# Designing a nanobody against a lactococcin 972 family bacteriocin

The surface this nanobody covers is a stretch of beta strands and adjoining loops, where aromatic and aliphatic side chains lie among polar and charged ones. It belongs to a lactococcin 972 family bacteriocin from Streptomycetaceae. All structures and binding outcomes here are computed, not measured.

Target: MAAASLAGISVVGISGTAHAGTTGSVSISVPGCIGHLNLAPNWAYGHLDSYTTTCWLTVFDRNDQTGKVSSQTISYGPGGSGDTGQFYHDSVVHAVAMAISNGSQSNDTAWYH

Starting nanobody: QVQLVESGGGLVQAGGSLRLSCAASGFTFRIISMRWYRQAPGKEREWVAAISWSDGSTYYADSVKGRFTISRDNAKNTVYLQMNSLKPEDTAVYYCNVLLWDQRRGVLEYWGQGTQVTVSA

Predicted starting complex, target first:
């Protein structure tokens, strides 16, 4: 079985005006699941598309002044989709990241300010 | 069973140095972050330092910046705290803390038992 772990990482666009947080969309996948981390200048959220299996997606927020991390996990079965809540981020203190899993394989993004 | 084992505490004179270690084991989860906290007698536990596991970024409380350095050994799931220029006010029990990621349960947090650091004048 060549069901390779497909780590599809793409950045649709990063719009950088001076001193704003990173903007754009970062996509990651595992077999049967695609996640999008959507970045606005000061907020972010994750979107999960579940195709052929149950998928989990977690968005993380890291406070770089305190080291505190908060998160939200969402999950959908085959054919489902949805968004996390919004997370604050900026170019200085709050970074965001995302992880996705199909139960046996996982993938994650870098951290974005 | 997730276990965090701190070591390296002890008695030291002001101006001296200590290096704390914390080894995390007993899990297959990914590590998000490892952190150091401390608690002096009669005070609330306070955050000291953190390191992000994926990119190695480090963060410090203002009271320790320039004196303490957090570092990691990813292969050993171990975090270190190099404490230099120690002051009596650094006297506390130092706790290791780990954040783990589990795809079903999300973020899991575990604490060590602590190691005593005593800084004499």
């Amino acid at each position: 079985m060549a069901a390779a772990s497909l780590a599809g990482i793409s950045v649709v666009g990063i719009s950088g005006t001076a001193h704003a947080g990173t903007t754009g969309s970062v996509s990651i996948s595992v077999p049967g699941c695609i996640g999008h981390l959507n970045l606005a200048p000061n907020w972010a959220y994750g979107h999960l598309d579940s195709y052929t299996t149950t998928c989990w997606l977690t968005v993380f927020d890291r406070n770089d002044q305190t080291g505190k991390v908060s998160s939200q996990t969402i999950s959908y079965g085959p054919g489902g989709s949805g968004d996390t809540g919004q997370f604050y981020h900026d170019s200085v203190v709050h970074a965001v990241a995302m992880a996705i899993s199909n139960g046996s394989q996982s993938n994650d993004t870098a951290w974005y300010h | 069973q997730v276990q965090l084992v701190e070591s390296g505490g002890g008695l030291v004179q002001a101006g001296g140095s200590l290096r704390l270690s914390c080894a995390a084991s007993g899990f297959t989860f990914r590590i998000i972050s490892m952190r150091w906290y401390r608690q002096a007698p009669g005070k609330e536990r306070e955050w000291v330092a953190a390191i992000s596991w994926s990119d190695g970024s480090t963060y410090y409380a203002d009271s320790v910046k320039g004196r303490f350095t957090i570092s990691r050994d990813n292969a050993k799931n171990t975090v270190y705290l190099q404490m230099n220029s120690l002051k009596p006010e650094d006297t506390a029990v130092y706790y290791c803390n780990v954040l783990l990621w589990d795809q079903r349960r999300g973020v899991l947090e575990y604490w060590g038992q602590g190691t005593q650091v005593t800084v004499s004048a």

Numbering is sequential along each chain, not by an antibody scheme. At the start, the binder's CDR3 loop lays Trp101 across target Thr58, Phe60, Ala99, Ile100, Ser101 and Ser106, while framework Trp47 rests on the target loop around Thr66. Each change is made to the binder and compared with the baseline, the best design so far.

## Aspartate 102 to glutamate

Asp102, in CDR3, has no steady contact with the target. With glutamate, predicted binding improves, and this variant becomes the baseline.

Glu102 makes no steady contact either. Elsewhere, binder Gln103 gains a hydrogen bond to target Ser106, and binder Tyr59 shifts its packing from target Arg62 to Thr66 and Gly67, while Trp47 loses some contact. Any benefit seems indirect.

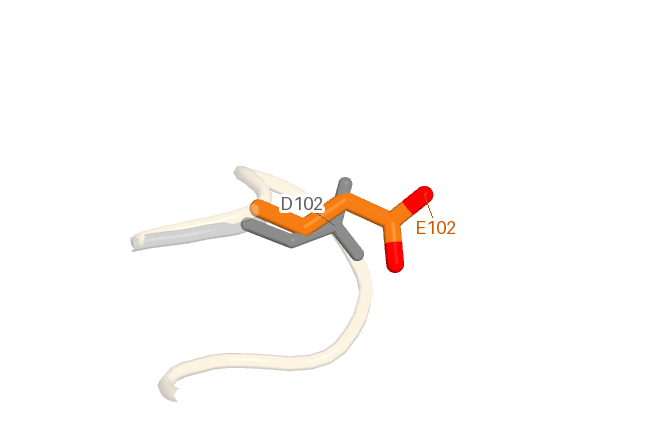
Aspartate 102 to glutamate, with the old side chain gray and the new one orange; target residues, blue in other close-ups, are too distant to draw. Throughout, dashed lines are the polar contacts of just the one model drawn; a bond that most other predictions lack is treated as absent in the text.

## Glutamine 103 to proline

Gln103, in CDR3, lies against target Ser101 and Ser106, hydrogen-bonding to the latter. With proline, the predicted interaction is strongly favoured, and the change is carried forward.

Pro103 touches only Ser101, and neighbouring Arg104 loses hydrogen bonds to target Trp56 and Gly103. Since contacts are lost, the gain may come from proline's ring holding the loop in a suitable shape.

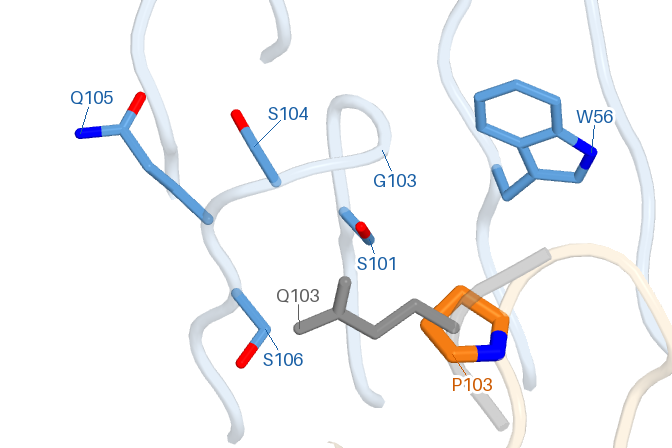
Glutamine 103 to proline, with target Trp56, Ser101 and Gly103 through Ser106.

## Glycine 106 to leucine

Gly106, in CDR3, just grazes target Thr73. The leucine variant is predicted to bind far more weakly than the baseline and is dropped.

No reliable bound structure emerges. Leucine may be too bulky here, or the loop may need backbone angles that only glycine readily adopts.

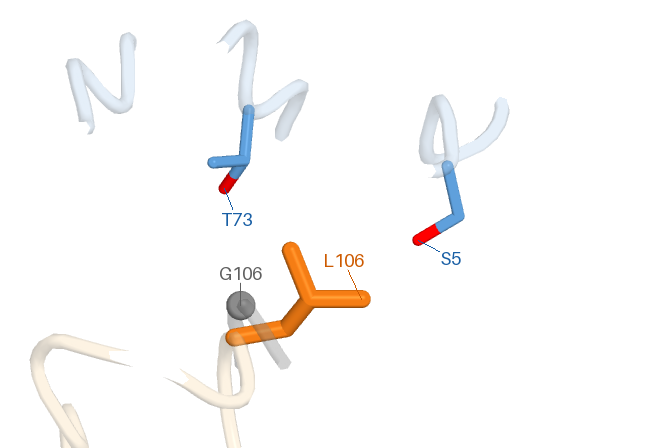
Glycine 106 to leucine, with target Ser5 and Thr73.

## Arginine 104 to valine

Arg104, in CDR3, rests on target Trp56. Against the baseline, the valine variant is the weaker predicted binder, so arginine stays.

Valine still touches Trp56. A long, positively charged side chain may suit the electron-rich indole ring better than a short, branched one.

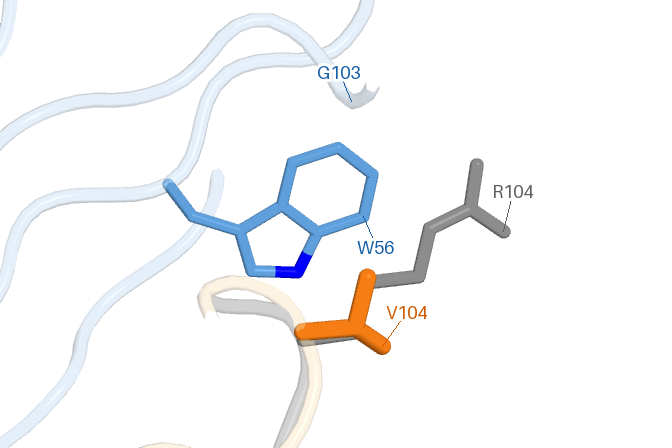
Arginine 104 to valine, with target Trp56 and Gly103.

## Arginine 30 to tyrosine

In the baseline, CDR1's Arg30 lies against target Asp108 and forms a salt bridge with it. The tyrosine variant shows essentially unchanged predicted binding and is not adopted.

Tyr30 hydrogen-bonds to Asp108, and binder Phe29 now touches target Ser104 and Ser106. Together these may offset the lost charge pair.

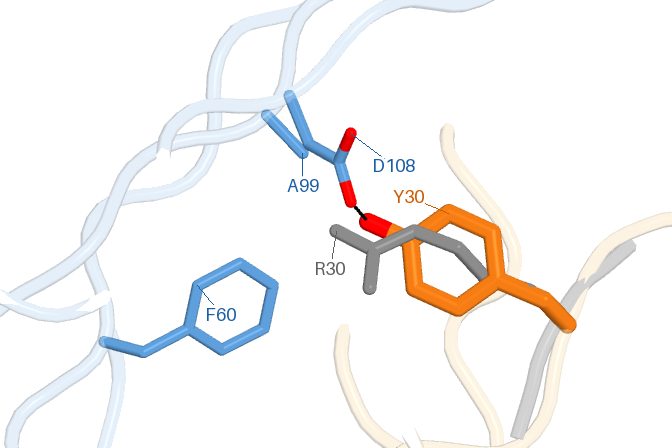
Arginine 30 to tyrosine, with target Phe60, Ala99 and Asp108.

## Proline 103 to arginine

Pro103 sits against target Ser101. With arginine, predicted binding deteriorates, so proline stays.

Arg103 makes a backbone hydrogen bond to Ser101 and also reaches target Gly103, Ser104 and Ser106. Binder Arg104 recovers its earlier hydrogen bonds, while Trp101 loses touch with target Ile100. As with glutamine, wider contact fails to match proline, suggesting that loop shape matters more.

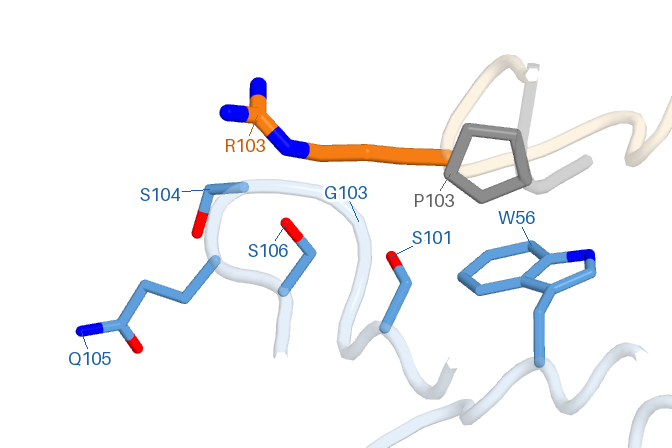
Proline 103 to arginine, with target Trp56, Ser101 and Gly103 through Ser106.

## Arginine 105 to proline

Arg105, in CDR3, has no lasting hold on the target. With proline here, the predicted interaction is strongly disfavoured, and the baseline stands.

Pro105 also stays clear of the target, while binder Pro103 gains packing and a backbone hydrogen bond with target Trp56. These contacts do not explain the loss; another proline may strain the loop.

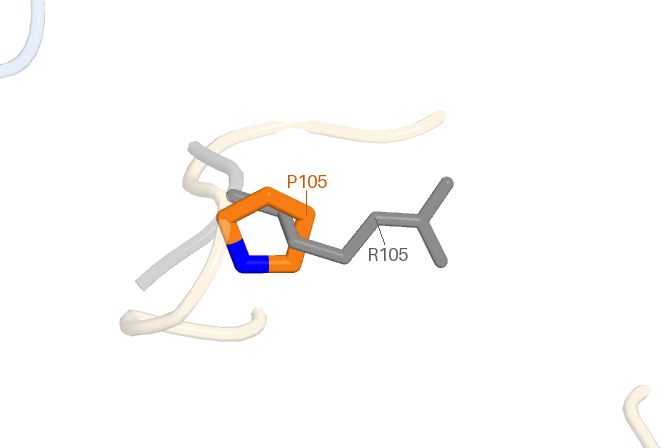
Arginine 105 to proline, with no target residue near enough to draw.

## Aspartate 55 to serine

Asp55, in CDR2, forms a salt bridge with target Arg62. The serine variant is expected to bind far more weakly and is set aside.

Its placement on the target is uncertain. Serine is polar but neutral, so the missing negative charge is the likely cause.

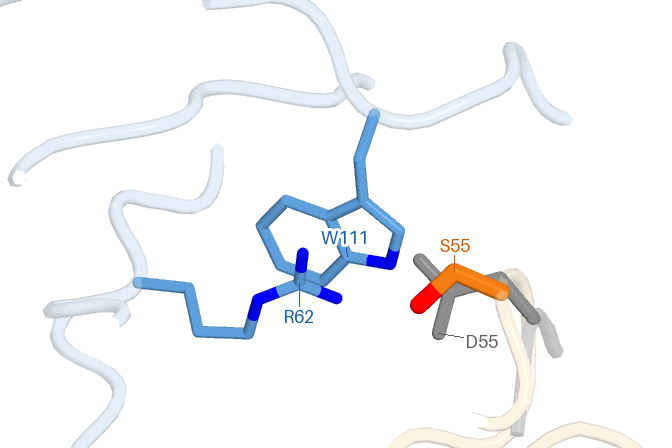
Aspartate 55 to serine, laid onto the baseline's pose, with target Arg62 and Trp111.

## Arginine 30, arginine 104 and leucine 108 to lysine

Arg30 pairs with target Asp108, Arg104 rests on target Trp56, and the binder's Leu108, in CDR3, has no steady contact. With lysine at all three, the variant is the stronger predicted binder and becomes the baseline.

Lys30 keeps the salt bridge, Lys104 stays on Trp56, and Lys108 has no steady partner. With no new contacts, the gain is unexplained, and no single change can take the credit.

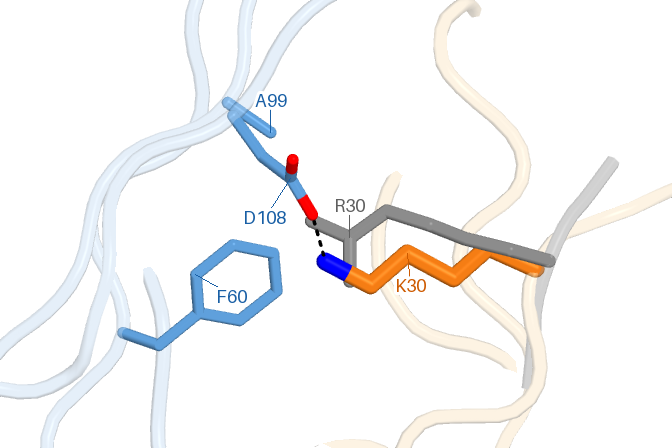
Arginine 30 to lysine, with target Phe60, Ala99 and Asp108.

## Isoleucine 32 to methionine, aspartate 55 to leucine, leucine 99 to tryptophan

CDR1's Ile32 touches target Phe60 and Val69, Asp55 pairs with Arg62, and CDR3's Leu99 meets Val69. The combined variant shows much poorer predicted binding and is discarded.

No dependable complex is modelled. Losing Asp55's charge could suffice, though tryptophan might also crowd Val69.

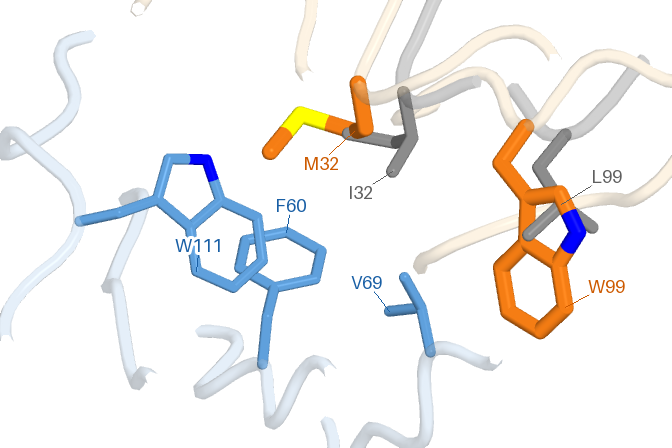
Isoleucine 32 to methionine and leucine 99 to tryptophan, with target Phe60, Val69 and Trp111.

## Alanine 50 to leucine

Ala50, in CDR2, only brushes target Thr66. With leucine, predicted binding deteriorates sharply, so alanine stays.

The binder finds no convincing position on the target. Light contact need not mean spare room: leucine may push against the Thr66 loop.

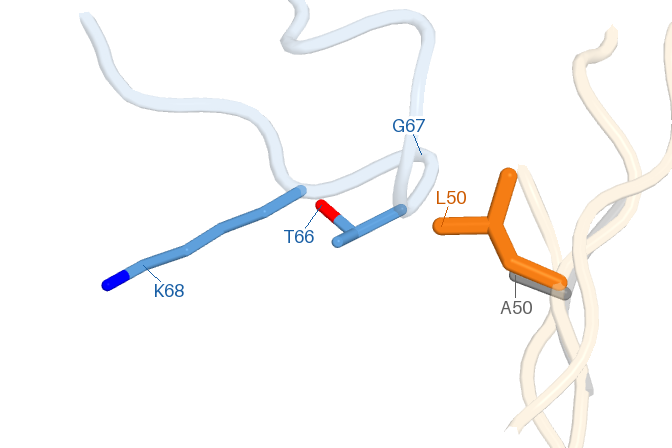
Alanine 50 to leucine, laid onto the baseline's pose, with target Thr66, Gly67 and Lys68.

## Tyrosine 59 to lysine

Tyr59, in CDR2, hydrogen-bonds to target Arg62 and Asp64 and covers Asp64, Thr66 and Gly67. With lysine, the predicted interaction is heavily disfavoured, and tyrosine is retained.

Lys59 reaches only Asp64, touching it and hydrogen-bonding to its backbone. A thin chain apparently cannot replace the broad ring and its hydroxyl, and its charge may sit badly near Arg62.

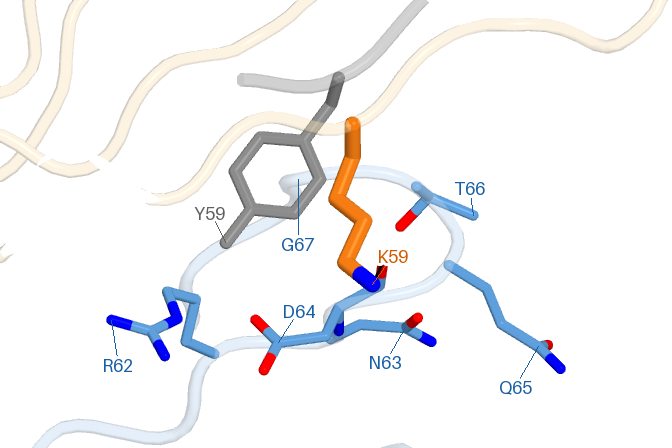
Tyrosine 59 to lysine, with target Arg62 through Gly67.

## Serine 54 to valine

Ser54, in CDR2, hydrogen-bonds to target Trp111. The valine variant is predicted to bind much more weakly and is not kept.

Val54 makes no steady contact. Lacking a hydroxyl, it presumably forfeits the hydrogen bond without gaining useful packing.

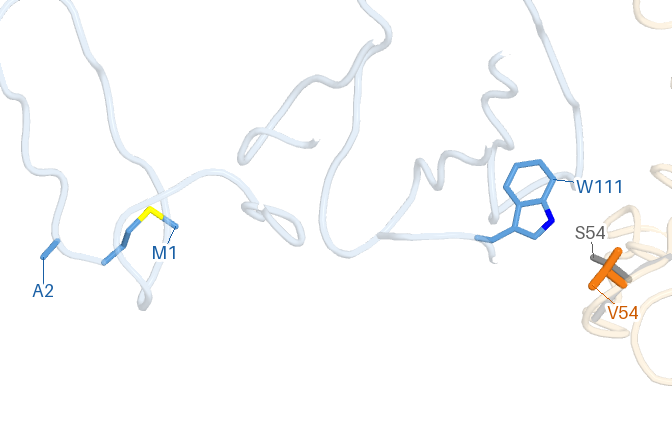
Serine 54 to valine, with target Met1, Ala2 and Trp111.

## Serine 52 to tyrosine, aspartate 55 to isoleucine, lysine 104 to tryptophan

CDR2's Ser52 touches and hydrogen-bonds to target Arg62, Asp55 pairs with the same arginine, and Lys104 rests on target Trp56. This variant is by far the weaker predicted binder, so the baseline holds.

The bound arrangement is left unresolved. Replacing both partners of Arg62 is a plausible cause, but the three effects cannot be separated.

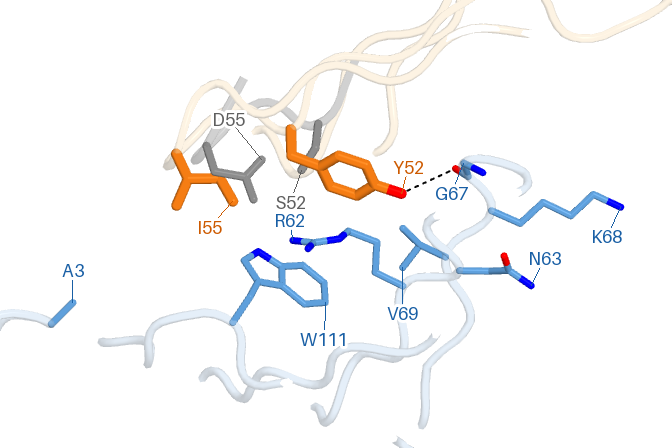
Serine 52 to tyrosine and aspartate 55 to isoleucine, with nearby target residues including Arg62, Val69 and Trp111.

## Aspartate 55 to methionine

Asp55 supplies the salt bridge to target Arg62. The methionine variant shows far poorer predicted binding, and aspartate stays.

Met55 has no steady contact, and the hydrogen bonds from binder Ser52 to Arg62 and Ser54 to Trp111 vanish, though binder Val107 newly touches target Ser71. Every neutral replacement tried at 55 fares badly, suggesting that the charge pair anchors CDR2.

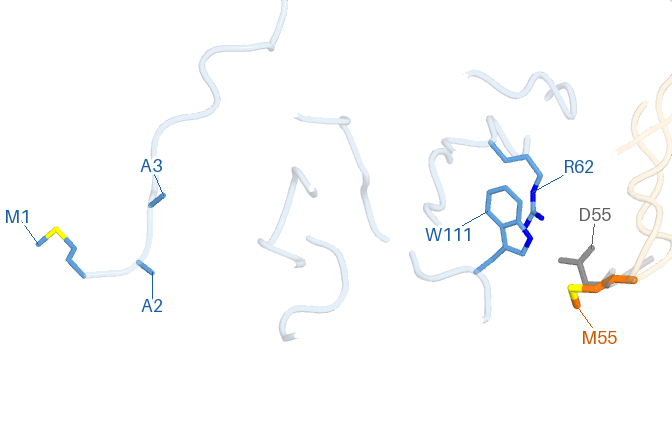
Aspartate 55 to methionine, with target residues including Arg62 and Trp111.

## Isoleucine 32 to phenylalanine, proline 103 to methionine, valine 107 to alanine

Ile32 touches target Phe60 and Val69, Pro103 meets Ser101, and CDR3's Val107 lies on Phe60. With all three changed, predicted binding deteriorates greatly, and the baseline remains.

No trustworthy complex results. Altered packing around Phe60 and a looser CDR3 could each contribute.

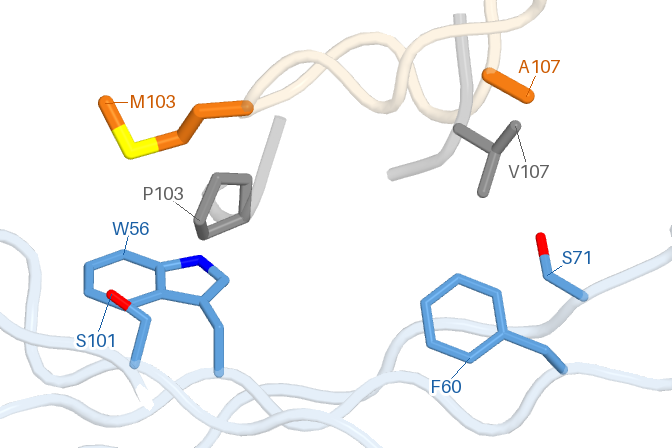
Proline 103 to methionine and valine 107 to alanine, laid onto the baseline's pose, with target Trp56, Phe60, Ser71 and Ser101.

## The resulting design

The best design carries Lys30, Glu102, Pro103, Lys104 and Lys108. It is predicted to bind far better than the start, with a confidently modelled interface.

Final nanobody: QVQLVESGGGLVQAGGSLRLSCAASGFTFKIISMRWYRQAPGKEREWVAAISWSDGSTYYADSVKGRFTISRDNAKNTVYLQMNSLKPEDTAVYYCNVLLWEPKRGVKEYWGQGTQVTVSA

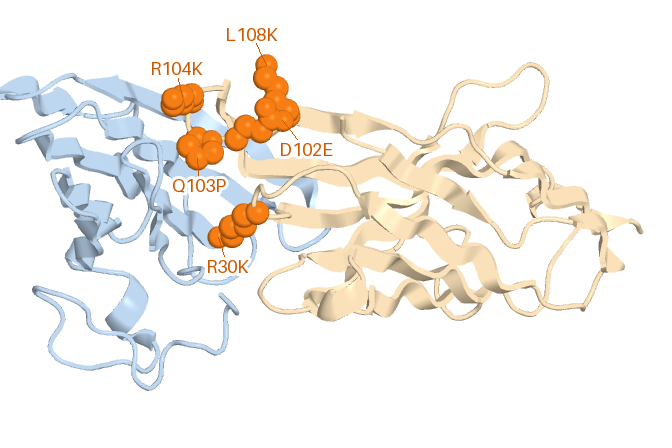
The final complex, with the target pale blue, the binder pale orange and the changed side chains as orange spheres.

## What this target wants

The predictions favour a polar CDR2 around target Arg62: a negative charge at binder position 55, serine at 54 for target Trp111, and tyrosine at 59 across the Asp64 to Gly67 loop. Binder Ser52 also holds Arg62, though it is never changed alone.

On the strands, the models place binder Trp101, Ile32, Leu99 and Val107 over the hydrophobic patch around target Phe60 and Val69, although none is tested individually. They favour proline at 103, a long positive side chain at 104 against target Trp56, and, for unclear reasons, glutamate at 102. Position 30 accepts a charged or hydrogen-bonding partner for target Asp108.

The predictions argue against bulk at binder positions 50 and 106, proline at 105, and replacing CDR2's polar contacts with hydrophobic side chains.